Mutations in a minibinder against a bdelloid ribosomal protein

Target, a ribosomal protein from Bdelloidea: MSSTSKISREALHKSVDELLSYSHNKRKRNFIETIELQIILKNYNTLREKRFCGSIRLPYTIRPRHKICLYGDEEHCNEARTNNIPCMTTEDLKRLNKDKKKKRNLEHRYHTFLASETIIRLIPRLLGPGLGKAGKFPTLITHNETLAGKVQQIKSTLRVQLKKHANINVAIGHVNMTIEQVMINTNMSINFIIQLLRKKWANIEKIFIKSTMGKCHRLY

Starting binder, 68 residues: SELEEIGKDFKEFLIEYLKENGVSEEISKELIEKFERIYEKVKNIKEFLKEFKEYWEEIVEFVEELKN

Computed backbone of the complex, before any changes:
């Protein structure tokens, strides 16, 4: 498919170096800045184009502070405790059932929920409408997967969803990464997004990279 | 069967979500019909859960757009 050969390795390296240097000089030590990729589309009609989403696992963690909680059967909960992963049993969920405030607090505290197969089947009855408002339906985890592996996969997976607006903004890393790590994640992310587009590079008007507190650096 | 029970529970979950978020009866019926077509297509519980999660994300996005 298309490659990132239209973006100079030297230009990318320079932009990432400047981005990281600025963030380290201005950081106040209270949080880890996200590195975002911003892609401006052209020749794209959101009303007539097929809506799409896709996911790709990047080699390096995007969100090191991503909070994940497991709704687990006994076996998964034992694994979770061994790996210091927050978990809740069926009994824990039953105690939450009628307290909308506690359910909402739980959904606010964690970014992603995992559920064992037996627990996910019960989610409609255990959590009901409270869960629905937050839109955080848990992701299935099976006993063919390790819990630690699934958590790492979630923290490293880029999800792209093309909505009716012609801009794509996605997190691809963080400022504690090395220059090389950011460059690898960036190149893979751009290649993946181009492959999702019908007209490939012809759909791309501009590409920027930035940290949370920093300026945009134009890559294309 | 287990798949039939899960399908019924998840259908009720979807109905309650749409009602709580003020989606009209007419639009809700269309969304439930799409759910039922997804349910008829799947062969096992694992496939159903995968398809439901994808559809759920579409539903949440749709409801969010209505509030704009």
């Amino acid at each position: 498919m298309s490659s990132t050969s239209k973006i100079s390795r030297e230009a990318l390296h320079k932009s990432v170096d400047e981005l990281l240097s600025y963030s380290h000089n201005k950081r106040k030590r209270n949080f880890i800045e996200t590195i975002e990729l911003q892609i401006i589309l052209k020749n794209y009609n959101t009303l007539r184009e097929k809506r799409f989403c896709g996911s790709i696992r990047l080699p390096y963690t995007i969100r090191p502070r991503h909070k994940i909680c497991l709704y687990g059967d006994e076996e998964h909960c034992n694994e979770a405790r061994t790996n210091n992963i927050p978990c809740m049993t069926t009994e824990d969920l039953k105690r939450l059932n009628k307290d909308k405030k506690k359910k909402r607090n739980l959904e606010h505290r964690y970014h992603t929920f995992l559920a064992s197969e037996t627990i996910i089947r019960l989610i409609p009855r255990l959590l009901g409408p409270g869960l629905g408002k937050a839109g955080k339906f848990p992701t299935l985890i099976t006993h063919n997967e390790t819990l630690a592996g699934k958590v790492q996969q979630i923290k490293s997976t880029l999800r792209v969803q093309l909505k009716k607006h012609a801009n794509i903004n996605v997190a691809i890393g963080h400022v504690n990464m090395t220059i090389e790590q950011v460059m690898i994640n960036t190149n893979m992310s751009i290649n993946f997004i181009i492959q999702l587009l019908r007209k490939k590079w012809a759909n791309i008007e501009k590409i920027f990279i930035k940290s949370t507190m920093g300026k945009c650096h134009r890559l294309y | 069967s287990e798949l039939e029970e899960i399908g019924k529970d998840f259908k009720e979950f979807l109905i309650e979500y749409l009602k709580e978020n003020g989606v009209s009866e007419e639009i809700s019926k269309e969304l439930i019909e799409k759910f039922e077509r997804i349910y008829e297509k799947v062969k096992n519980i694992k496939e159903f859960l995968k398809e439901f999660k994808e559809y759920w994300e579409e539903i949440v996005e749709f409801v969010e757009e209505l509030k704009n």

The target site comprises a helical stretch (E117, I120, R121, P124, R125), a loop region running from G128 to T142, and strand residues C53, R159 and Q161, with K163 close by. The binder meets it through helices 1 and 3. All complexes here are modeled, and the binding outcomes are predicted from them rather than measured. Mutated positions always belong to the binder, and each trial is compared with the template, the best design so far.

Trial 1 changes I to V at position 6 and F to Y at position 13, both in helix 1. I6 rests on target R121, and F13 on target P124, G128 and F137. Predicted affinity increases, and this becomes the template. V6 makes no steady contact, while Y13 keeps the old partners and adds target I123 and P129. Broader coverage by the ring may explain the gain, though neither mutation is tested alone.

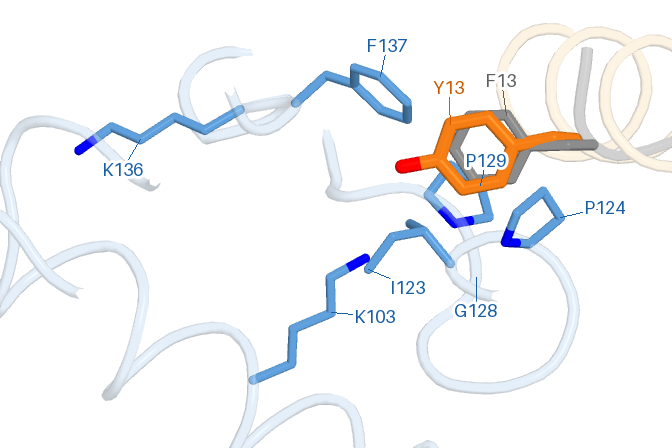
F to Y at position 13 near target I123, P124, P129 and F137, with the old side chain gray, the new one orange and target residues blue. The close-ups each come from a single predicted structure, whose polar contacts are dashed; some don't hold up in repeat predictions, and the text doesn't count them.

Trial 2 changes E to M at position 2, F to I at position 10 and E to P at position 58. E2 forms a salt bridge with target R121, F10 lies against target R121, P124 and F137, and E58 grazes target R51 and Q161. Predicted affinity falls sharply, and no reliable complex emerges. The lost charge, the lost ring or a proline within helix 3 could each contribute.

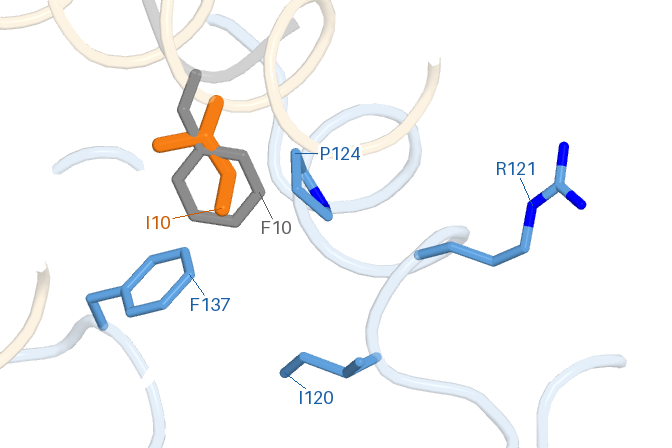
F to I at position 10, with target I120, R121, P124 and F137.

Trial 3 changes W to F at position 56 and E to R at position 58, in helix 3. W56 hydrogen-bonds to the target G135 backbone and leans on target F137; E58 is peripheral. The calculation strongly disfavors the pair and cannot place the binder with confidence. Phenylalanine lacks the indole hydrogen-bond donor, and arginine might be repelled by target R51.

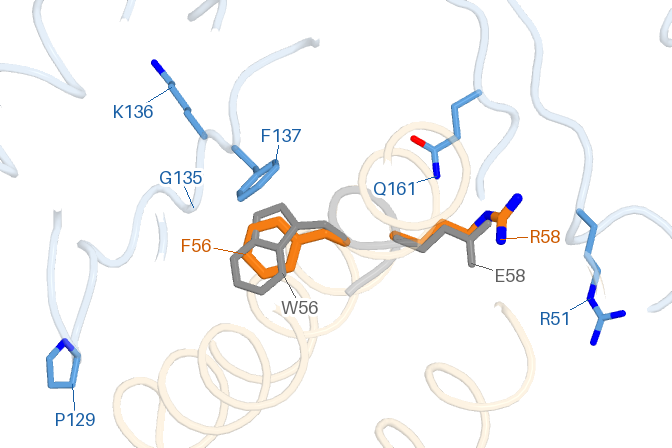
W to F at position 56 and E to R at position 58, with target R51, G135, F137 and Q161.

Trial 4 changes Y to E at position 13, I to N at position 45 and E to Q at position 64. Y13 covers the target patch around P124, I45 touches target R121, and E64 contacts target K133 and hydrogen-bonds to its backbone. Predicted affinity decreases greatly, leaving the binding mode uncertain. Polar replacements at 13 and 45 plausibly suit their nonpolar contacts poorly.

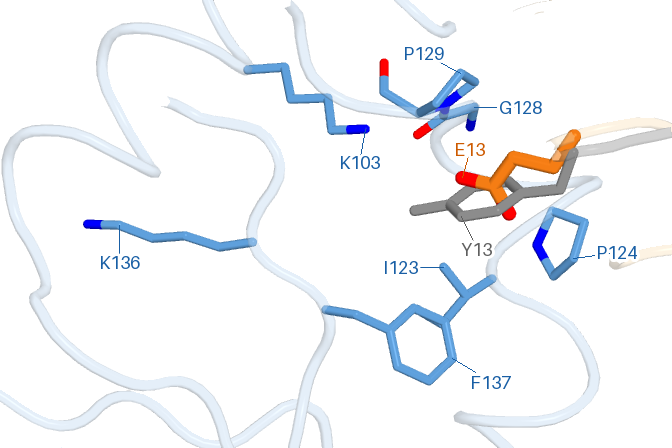
Y to E at position 13, overlaid on the template's pose, with target I123, P124, P129 and F137.

Trial 5 changes K to N at position 53, in helix 3. K53 hydrogen-bonds to the target F137 backbone and lies along target F137 and P138. Predicted affinity rises, and N53 enters the template. It hydrogen-bonds to the backbone of target P138 and L140; a short amide, able to both donate and accept, probably fits this exposed main chain better than a flexible lysine. Elsewhere, binder E61 loses a salt bridge with target K163 and settles against target Q161.

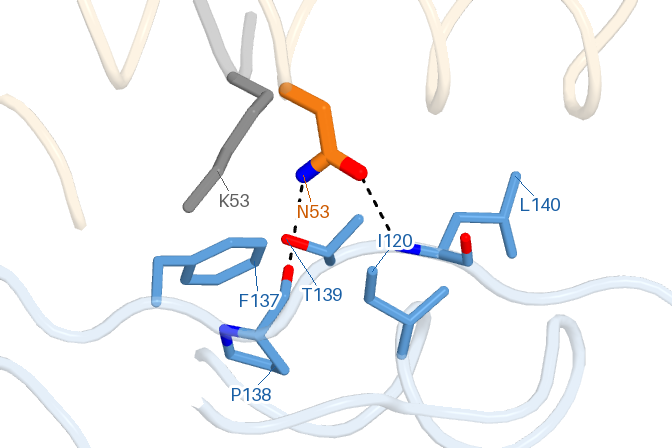
K to N at position 53, with target F137, P138, T139 and L140.

Trial 6 changes F to H at position 10 and F to Y at position 52. Both original rings touch target F137, and F10 also meets target R121 and P124. The variant is heavily disfavored by the calculation. The new rings keep the same partners, so contacts do not explain the result; burying their polar groups may be costly.

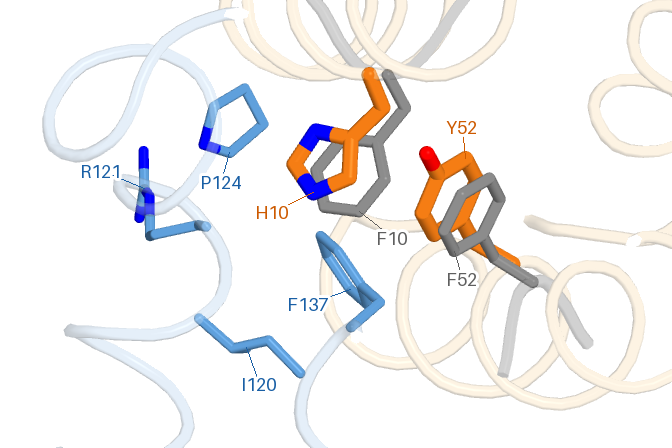
F to H at position 10 and F to Y at position 52, with target R121, P124 and F137.

Trial 7 changes W to F at position 56 and E to P at position 65. W56 engages target G135 and F137, while E65 pairs with target R51 and touches target K163. Predicted affinity decreases. F56 contacts G135 and F137 without the hydrogen bond, and P65 has no lasting partner. The lost salt bridge or a disturbed helix end may be responsible.

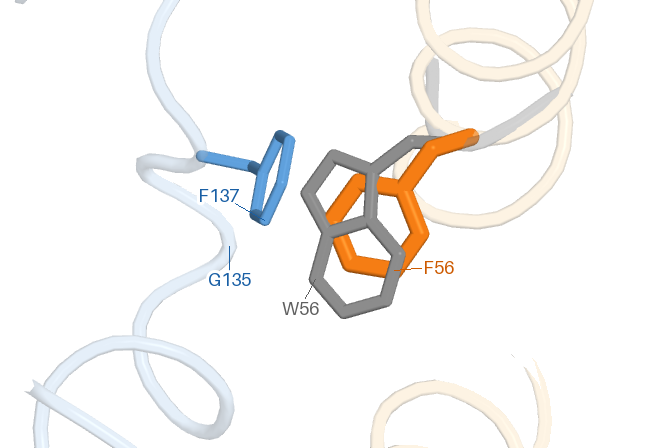
W to F at position 56, with target G135 and F137.

Trial 8 changes E to Q at position 2 and Y to R at position 17, in helix 1. E2 pairs with target R121, and Y17 only brushes target G135. Predicted affinity falls steeply, with no dependable placement of the binder. Both mutations make the binder more positive, which likely suits this basic site poorly.

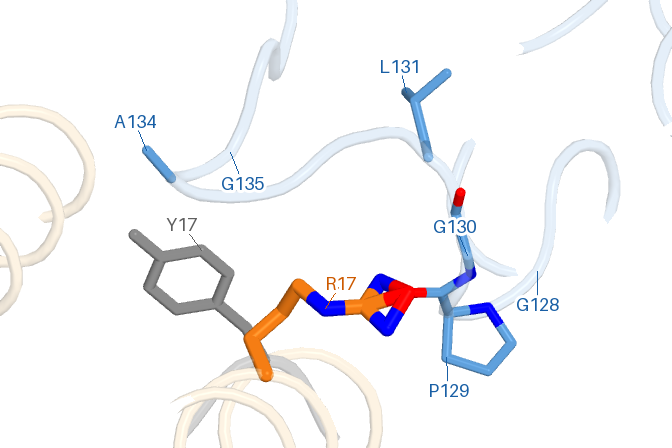
Y to R at position 17, with target P129, G130, L131 and G135.

Trial 9 changes E to M at position 20, E to F at position 61 and E to D at position 65. E20 scarcely reaches target P129, E61 pairs with target R159 and hydrogen-bonds to target Q161, and E65 contacts target R51 and K163. The calculation favors the variant, and all three mutations are carried forward. M20 lies on target P129 and K133, F61 covers target C53 and Q161 with a backbone hydrogen bond to the latter, and D65 retains the R51 salt bridge. Added nonpolar contact at both edges of the site may outweigh the lost R159 pairing.

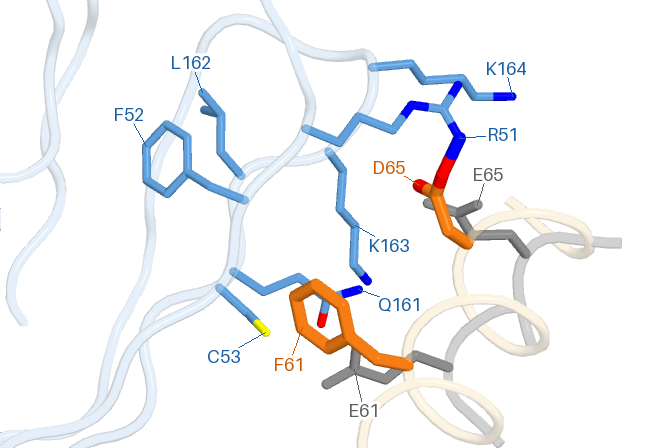
E to F at position 61 and E to D at position 65, with target R51, C53, Q161 and K163.

Trial 10 changes E to D at position 36, in helix 2, and F to W at position 52. E36 has no steady target partner, and binder F52 rests on target F137. Predicted affinity is essentially unchanged, and the template stays. W52 still meets F137, but binder N53 loses its hold on target P138 and T139, and binder Y17 on target G132. The larger ring seems to be tolerated.

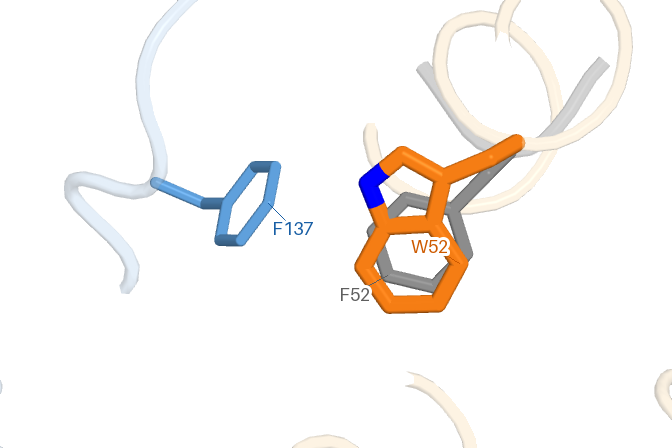
F to W at position 52, with target F137.

Trial 11 changes K to L at position 46, F to W at position 52 and E to D at position 64, all in helix 3. K46 touches target E117, binder F52 touches target F137, and E64 now has no regular partner. Predicted affinity increases, giving a new template. L46 and W52 keep the same partners, and D64 grazes target Q161 and K163. Contacts offer little explanation, though W52 brought no gain in trial 10, which hints at L46 or D64.

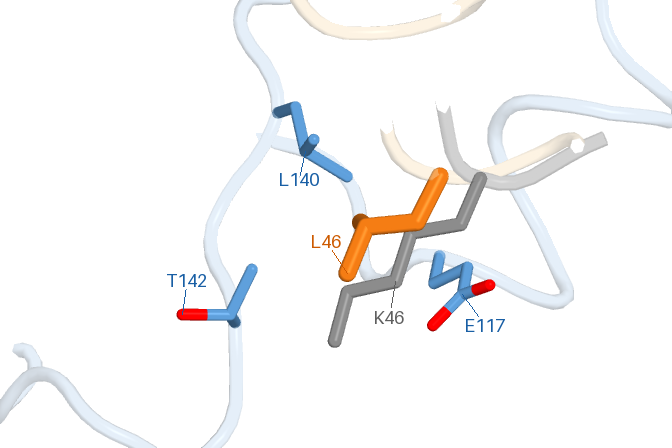
K to L at position 46, with target E117, L140 and T142.

Trial 12 changes K to R at position 11, K to E at position 41 and W to F at position 56. Neither lysine steadily contacts the target, whereas W56 hydrogen-bonds to target G135 and lies on it and F137. The calculation strongly disfavors this combination and yields no trustworthy complex. Beyond the missing indole donor, the lysine mutations might affect the binder's own fold.

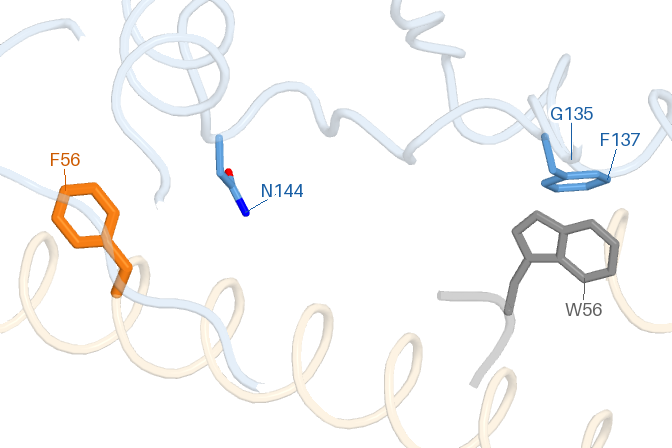
W to F at position 56, overlaid on the template's pose, with target G135, F137 and N144.

Trial 13 changes G to A at position 7, in helix 1, and K to E at position 41, in helix 2. Neither original residue holds a target contact. Predicted affinity falls by a wide margin, and the docking is uncertain. Contacts cannot account for this; the charge reversal shared with trial 12 is a suspect, but is never isolated.

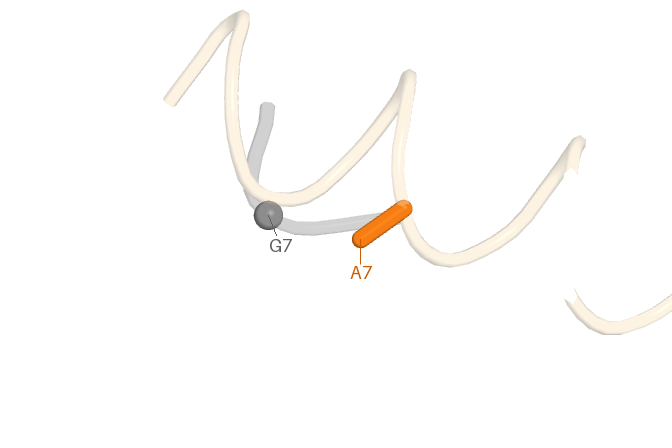
G to A at position 7, overlaid on the template's pose, with no target residue near enough to draw.

Trial 14 changes W to I at position 52 and V to F at position 60. W52 sits against target F137, and V60 against target G135. Predicted affinity decreases markedly, with no convincing bound arrangement. Isoleucine may leave a gap beside F137, or phenylalanine may crowd the target loop.

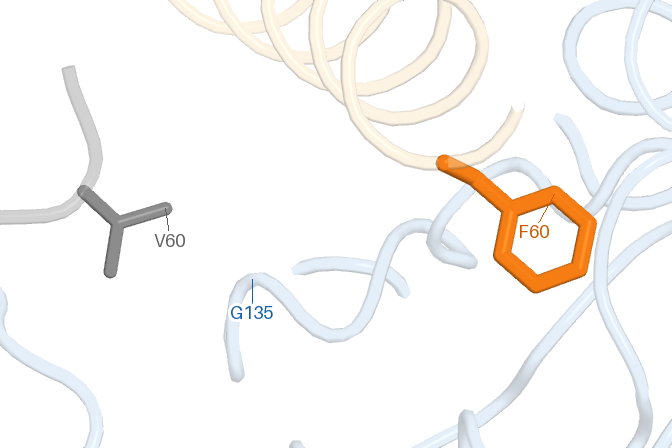
V to F at position 60, overlaid on the template's pose, with target G135.

Trial 15 changes F to H at position 10 and N to P at position 53. F10 contacts target R121, P124 and F137, and N53 bonds to the backbone of target P138 and L140. The pair is strongly disfavored by the calculation, and its position on the target is unresolved. Proline cannot supply the amide's hydrogen bonds and probably bends helix 3, while H10 also featured in the poor result of trial 6.

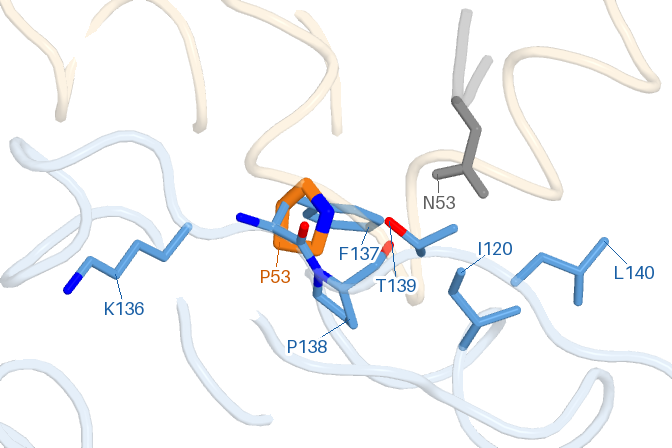
N to P at position 53, overlaid on the template's pose, with target F137, P138, T139 and L140.

Trial 16 changes only W to F at position 56, where the indole hydrogen-bonds to target G135 and lies on it and F137. Predicted affinity holds about level, and W56 is retained. F56 contacts only F137, so the hydrogen bond appears dispensable here. The losses in trials 3, 7 and 12 therefore probably depend on the accompanying mutations, although the earlier templates differ.

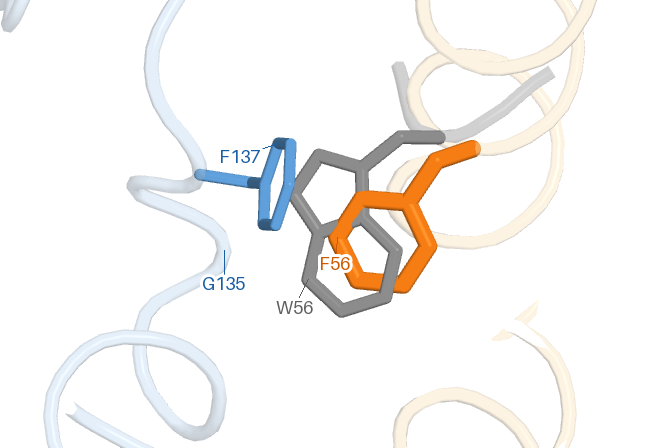
W to F at position 56, with target G135 and F137.

The best design is that of trial 11, combining the mutations of trials 1, 5, 9 and 11. Its predicted affinity is far above that of the starting binder, and its interface is modeled with confidence.

Final binder: SELEEVGKDFKEYLIEYLKMNGVSEEISKELIEKFERIYEKVKNILEFLKEWNEYWEEIVFFVDDLKN

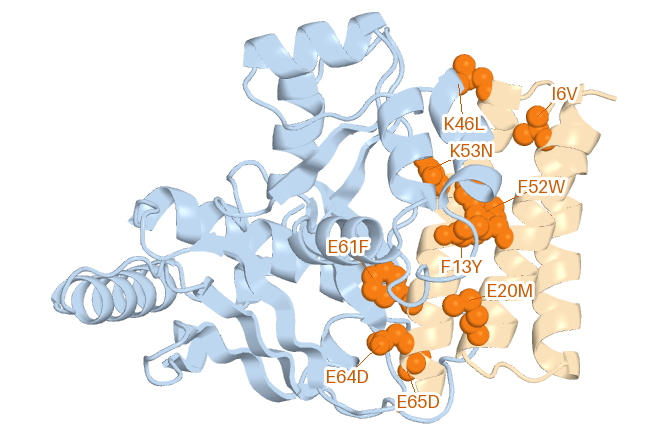
The final complex, with the target pale blue, the binder pale orange and side chains that differ from the start as orange spheres.

For this target, the predictions favor aromatic binder residues around target P124 and F137: F10, Y13, and F or W at both 52 and 56. They favor a short amide at 53 to bond with the backbone of target P138 and L140. Nonpolar binder residues complete the surface, with I45, L46 and L49 along the target helix, V60 against target G135, M20 on target P129, and F61 on target C53 and Q161. Acidic binder residues E2, D9 and E57 pair with target R121, R125 and R159, respectively.

The calculation disfavors variants with polar replacements at 10, 13 or 45, loss of the ring at 10 or 52, proline in helix 3, a bulky residue at 60, loss of the acid at 2, arginine at 17 or 58, or glutamate at 41. Each of these comes from combined mutations, so its individual cost remains an inference. Asparagine at 53 is the only predicted gain traced to a single mutation.